The target is a Rieske (2Fe-2S) iron-sulfur domain-containing protein from Halobacteria.

Target sequence: MTRYKVATTDEFDGDGARVLVEIDGLEIAVFRVDGEYHALANYCVHQGGPLCEGKLTGKMSVGDDGVGWEYEADERYVVCPWHEWKFDVTTGRNVSDERYVTPTFDVTVEGEDVYVVR

Starting minibinder sequence: SLFERMRESLREYMRVIGLSEKEIEEIESRAERSEAHYVYYLMFYLRGEERERYREVAAADPAKKARLKELSKLIVAQYAEFEEQEREYYKRNQ

Structure prediction before any mutation:
């Protein structure tokens, strides 16, 4: 397996952040969730949709003082934009039917460097 | 298009908080896969990484604070509309 540097930690800004990269022709998204990093293929196993271009569960609202916005995440799922299938970003498993699993990849962090292992 | 309006709103937000055109281009270069990639990346990036920057600007400059309030309300509304357009588009393919 090969390690690929895909980002630095400052490119992720709090939980919910994501970075998309391409490794050997495969698009992979790295999400930061609960202070940890998870890598998921940008491929919905349902019919091949761009899973990681979909919404993370949660909502955006204007900040308390009116400047900027806040993200309220209540679950750690990404929603495929094609048919709204939900996948756990940490495991790649479909919420409703765990037989459907989108590929995940190990992530390691060394200093400020984030690596995907493929 | 909604995307073009969002891009202009986000770029203006970045200018008001003091990012240079070169810095804006560099940030945008991180999110070039699709319109959705751009929107989701920029919304989260500006929310967090630039939080201290926009708070400092707003605290120091009442006119910029007012502008940032206007832009924040606009951008959040545009984001909600963007999500709805994405959802509606894909429902037609069921």

All structures and binding effects described here are computed, and only experiments could confirm them.

Trial 1 combines S72A and Y90W, and the variant ranks about level with the parent sequence. Binder S72 lies against target V67 and G68 and hydrogen-bonds to the G68 backbone. Alanine gives up that bond but adds contact with target W69. At binder position 90, tryptophan reaches target P81 and W82, where tyrosine had no lasting contact. The gains and losses may cancel, and neither mutation is kept.

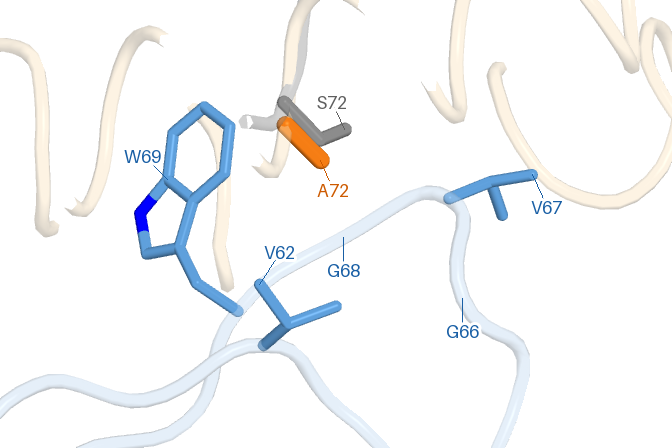
S72A is shown near target V67, G68 and W69, with the old side chain gray, the new one orange and target residues blue. Here and below, any dashes link polar atoms that lie close in one sampled model; only those that persist from model to model count as bonds in the text.

Trial 2 pairs M43Q with S72L and is predicted to destabilize the complex. Binder M43 normally rests against target M60 and W69, a nonpolar setting that suits a glutamine amide poorly. Leucine may also be too large for the space S72 occupies beside target V67 and G68. The variant cannot be placed reliably on the target, and either mutation could be responsible.

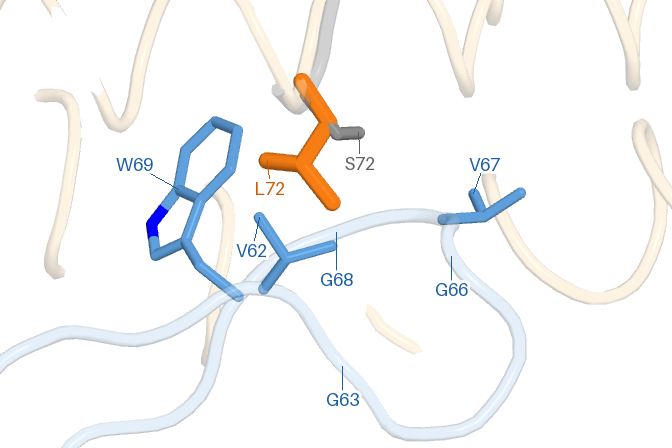
S72L is shown near target V67, G68 and W69, with the variant laid onto the parent's pose.

In trial 3, M43W alone ranks far worse. No dependable binding geometry emerges, although tryptophan preserves the hydrophobic character. A flexible methionine can adapt to target M60 and W69, whereas a rigid double ring may crowd them and disturb the backbone hydrogen bond from binder residue 43 to W69.

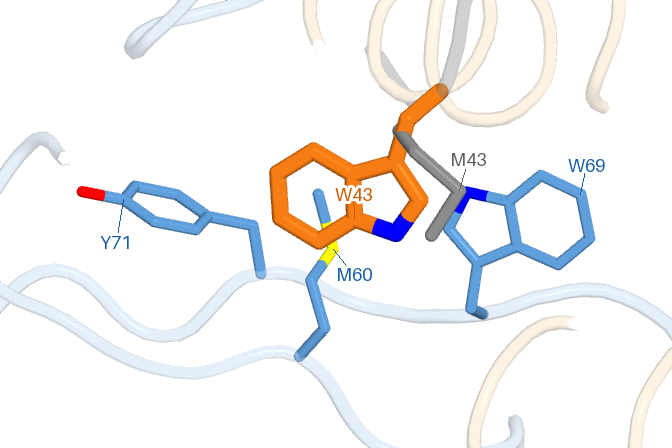
M43W is shown near target M60, W69 and Y71, with the variant superimposed on the parent's pose.

Trial 4 makes S72A by itself, with essentially no change in rank. The alanine touches target V67 and W69 and loses the hydrogen bond to G68. Elsewhere, binder Y13 gains a hydrogen bond to the target V67 backbone, and binder R33 and R55 form salt bridges with target E53 and D65. The serine hydroxyl appears dispensable, but removing it offers no advantage, so S72 stays.

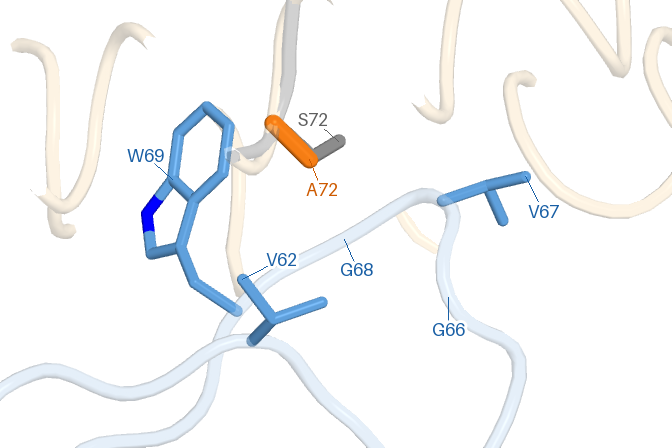
S72A is shown beside target V67, G68 and W69, with the old binder laid onto the new pose.

The mutations of trial 5, R33E and R87F, are together expected to hurt. Neither binder arginine holds a persistent target contact in the parent sequence, and the variant's placement is uncertain, so contacts do not explain the result. Removing two positive charges and adding a negative one may be unfavorable against such an acidic target.

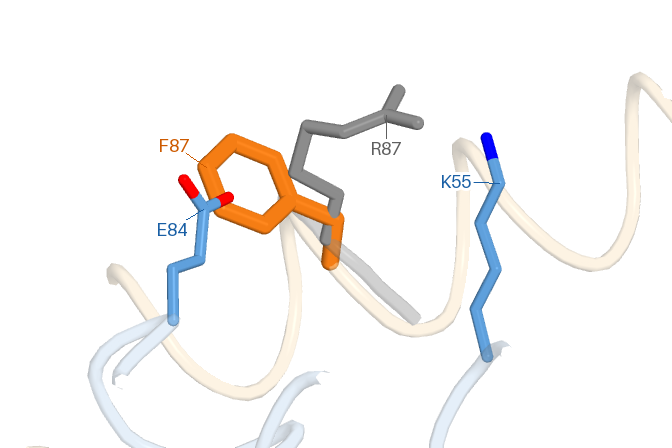
R87F is shown near target K55 and E84, with the variant overlaid on the parent's pose.

Trial 6 introduces E50K and Y54R, which leave the ranking about where it was. Binder residue 50 makes no stable target contact as either glutamate or lysine. At binder position 54, arginine lies against target V67 and G68 just as tyrosine did. The pair is not retained.

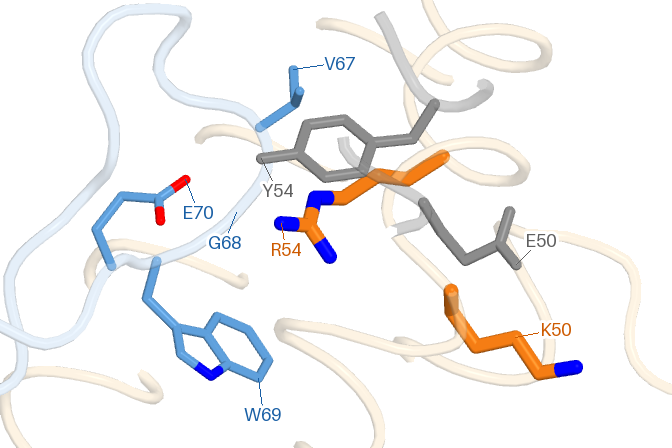
Y54R and E50K are shown with target V67, G68, W69 and E70.

L68F, in trial 7, is predicted to be roughly neutral. Both side chains touch only target V67, so the larger ring finds no additional partner. A new contact between binder R30 and target E11 brings no clear benefit, and the leucine remains.

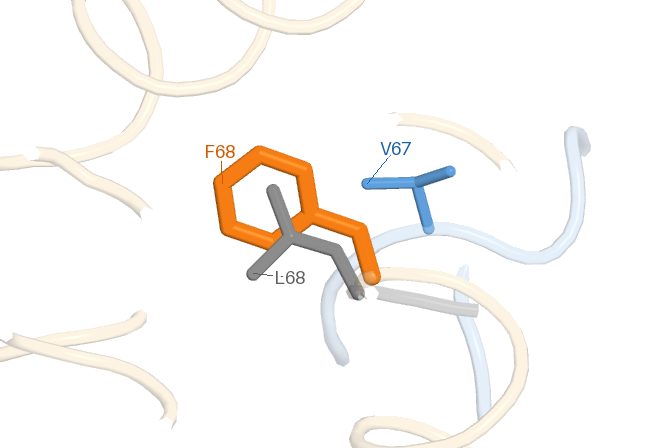
L68F is shown next to target V67.

Trial 8 tests L10M and likewise ranks about the same. Binder L10 touches target W69, while methionine does not maintain that contact. This suggests that position 10 contributes little to the enclosure around W69. The parent sequence is unchanged.

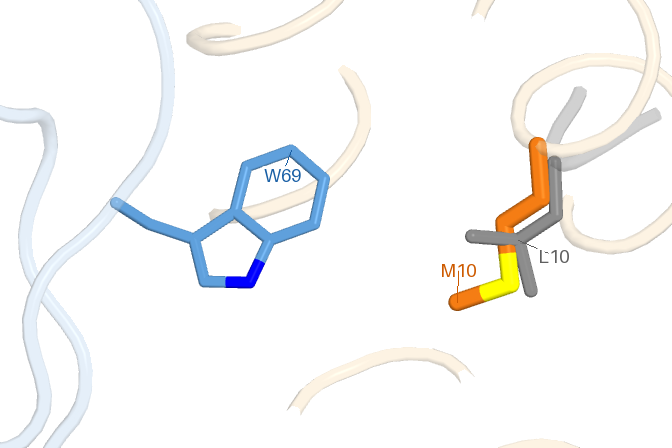
L10M is shown with target W69.

In trial 9, Y54R alone ranks far better and becomes the parent sequence. The tyrosine's contacts with target V67 and G68 disappear, and the arginine has no consistent partner of its own. The gains lie elsewhere: binder Y13 hydrogen-bonds to the target V67 backbone, binder Y41 hydrogen-bonds to the target E11 backbone, and binder R30 touches E11. The salt bridge between binder R51 and target E70 is lost.

Removing the ring may let the binder settle differently, and the added positive charge may complement the acidic target. Comparison with trial 6 suggests that E50K cancels the benefit there, so extra positive charge cannot be the whole explanation.

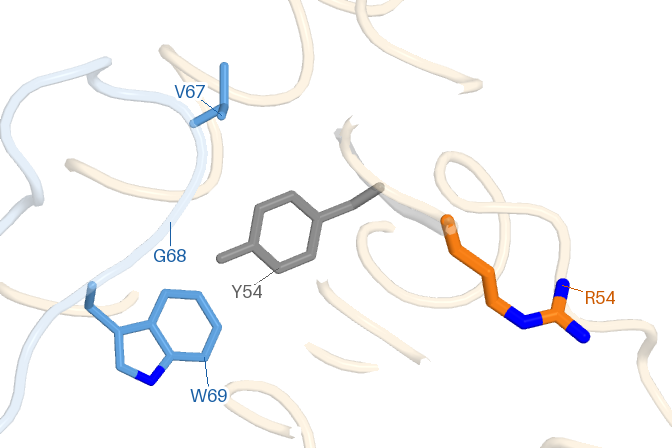
Y54R is shown near target V67, G68 and W69.

Trial 10 adds Y40F and L68R to this new parent sequence, and the result ranks worse. Without its hydroxyl, binder residue 40 still meets target R18, G54 and K55 but no longer E53. Binder R68 keeps the contact with target V67, though it puts a charge beside a nonpolar side chain. Hydrogen bonds from binder Y13 to target V67 and from binder E49 to target D13 also disappear. The cost cannot be assigned to either mutation alone.

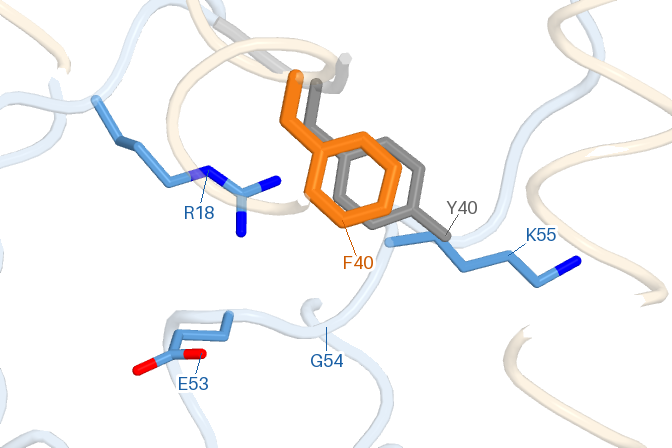
Y40F is shown with target R18, E53, G54 and K55.

With L10I and Y13W, trial 11 is expected neither to help nor to hurt. Isoleucine at binder position 10 loses touch with target W69, as methionine did. Tryptophan at position 13 spreads across target V67, G68 and W69 but forfeits the tyrosine's hydrogen bond to the V67 backbone. Broader packing may offset the lost bond, and neither mutation is carried forward.

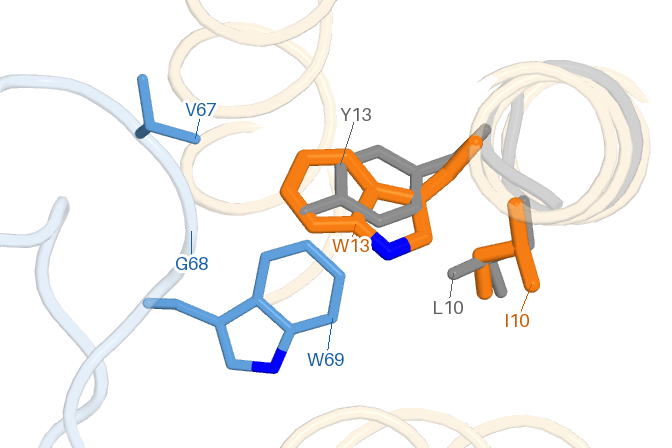
Y13W and L10I are shown with target V67, G68 and W69.

Trial 12 combines R33K and I75Y and is predicted to destabilize the complex greatly. In the current parent sequence, binder R33 lies against target L20 and forms a salt bridge with E27. Lysine keeps the charge but has less reach and fewer hydrogen-bond donors. Binder I75 touches target W69, where a tyrosine ring may not fit. Both explanations are tentative, since the variant has no well-defined position on the target.

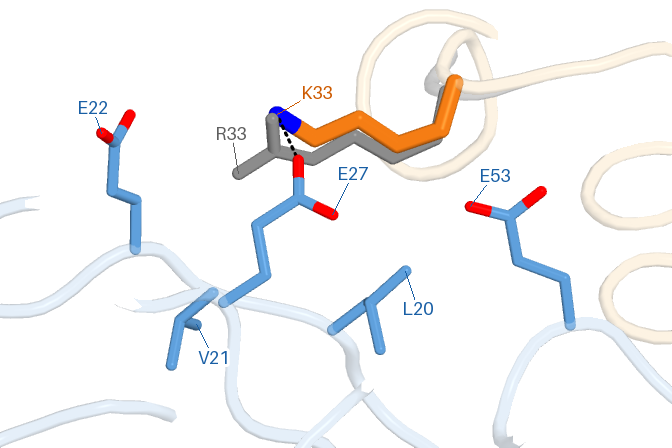
R33K is shown near target L20, E22 and E27, with the variant laid onto the parent's pose.

F44W and R55F, made together in trial 13, rank far worse. Binder W44 meets the same target residues as phenylalanine: G16, A17, L56, M60 and Y71. Binder F55 touches target V67, as arginine did. Nearby, however, binder Y13 and S72 lose their hydrogen bonds to the V67 backbone, and binder K69 loses contact with target G66. The larger ring at 44 may shift the binder, or the lost charge at 55 may matter near acidic target D65.

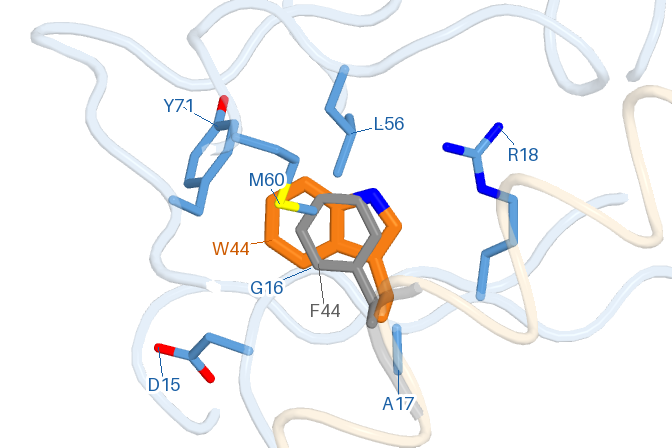
F44W is shown among target G16, A17, L56, M60 and Y71.

Trial 14 makes K69Q, with no appreciable effect on rank. Glutamine preserves the binder's contacts with target G66 and V67 and adds a hydrogen bond to the D65 backbone, while binder R47 loses contact with target M60. The new bond is evidently not enough by itself, and the mutation is not adopted.

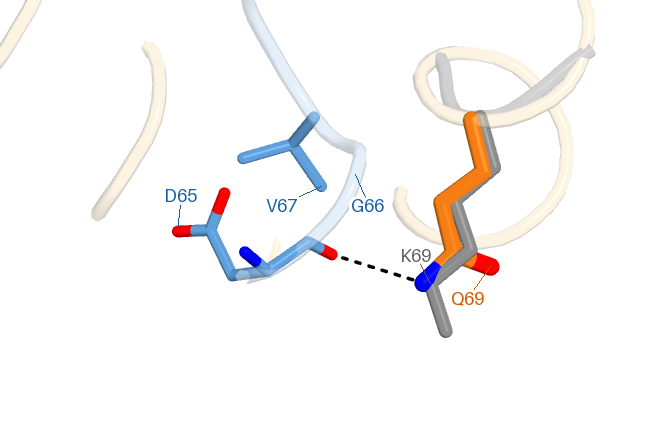
K69Q is shown beside target D65, G66 and V67.

In trial 15, K69Q together with Y90W is predicted to stabilize the complex, and both enter the parent sequence. Binder Q69 again hydrogen-bonds to the target D65 backbone. Binder Y90 already touches target P81 and W82 in this background, and tryptophan offers those rings a broader nonpolar face. Comparison with trial 14 points to a benefit from Y90W when Q69 is present. It may depend on context, since trial 1 also contains Y90W and shows no gain.

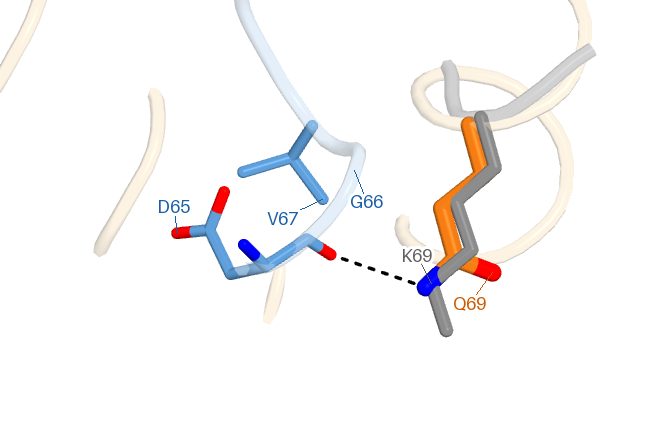
K69Q is shown against target D65, G66 and V67.

Y40E, in trial 16, is expected to hurt severely. The glutamate forms a salt bridge with target R18 and still touches G54 and K55, but it cannot reproduce the tyrosine's broad, flat surface. Binder R30 and Y41 lose their interactions with target E11, and binder F44 loses target A17. The salt bridge appears to be a poor exchange for a ring that helps seat this helix, so Y40 stays.

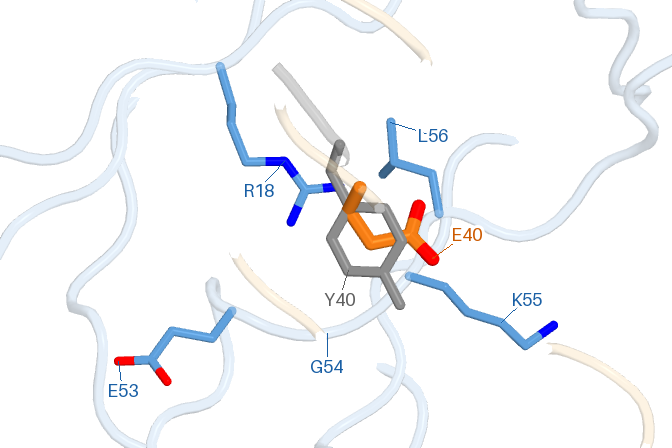
Y40E is shown with target R18, G54 and K55.

Trial 17 makes A36G, which ranks far worse and is discarded. Binder A36 only grazes target E53, so lost contact hardly explains the result, and the variant's binding geometry is unresolved. Glycine favors helices much less than alanine does and may loosen the binder helix that carries Y40, M43 and F44.

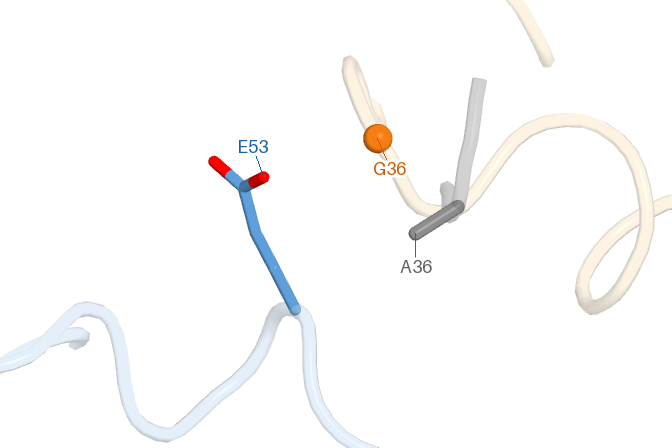
A36G is shown near target E53, with the variant superimposed on the parent's pose.

The best design overall is that of trial 15, carrying Y54R, K69Q and Y90W. It ranks far better than the starting sequence, and its interface is predicted with confidence.

Final sequence: SLFERMRESLREYMRVIGLSEKEIEEIESRAERSEAHYVYYLMFYLRGEERERRREVAAADPAKKARLQELSKLIVAQYAEFEEQEREYWKRNQ

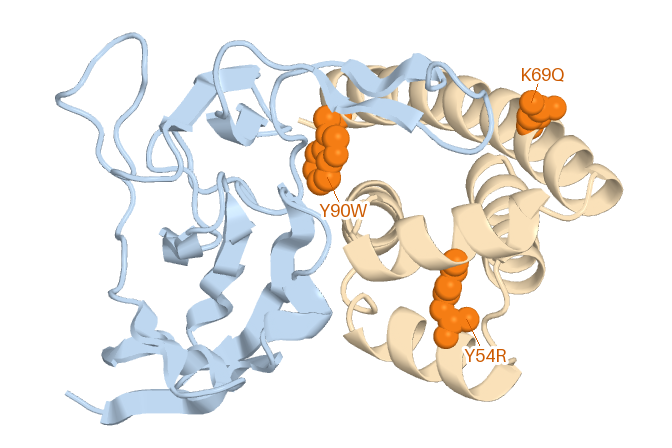
The final complex is shown with the target pale blue, the binder pale orange and the side chains that differ from the start as orange spheres.

The predictions favor a binder that surrounds target W69 and M60 with well-fitted, mostly nonpolar side chains. Binder M43, L46, I75, V76 and Y79 provide this surface, while F44 fills the neighboring site by target L56 and Y71. Position 43 does best as methionine among the residues tried, position 40 as tyrosine against target R18 and K55, and position 36 as helix-supporting alanine. Along the target loop from D65 to G68, binder Y13, Q69 and S72 hydrogen-bond to the backbone, and position 72 accepts a small serine or alanine.

Around this core, the predictions favor arginine at binder position 54 with E50 retained, and tryptophan at 90 against target P81 and W82, together with Q69. Binder R33, R51 and R87 pair with target E27, D13 and E84 in the final model. The changes to avoid are added bulk at 43, glutamate in place of the ring at 40, and glycine at 36. Larger residues at 44, 72 and 75 and the loss of arginine at 33, 55 or 87 also warrant caution, although each is tested only alongside another mutation.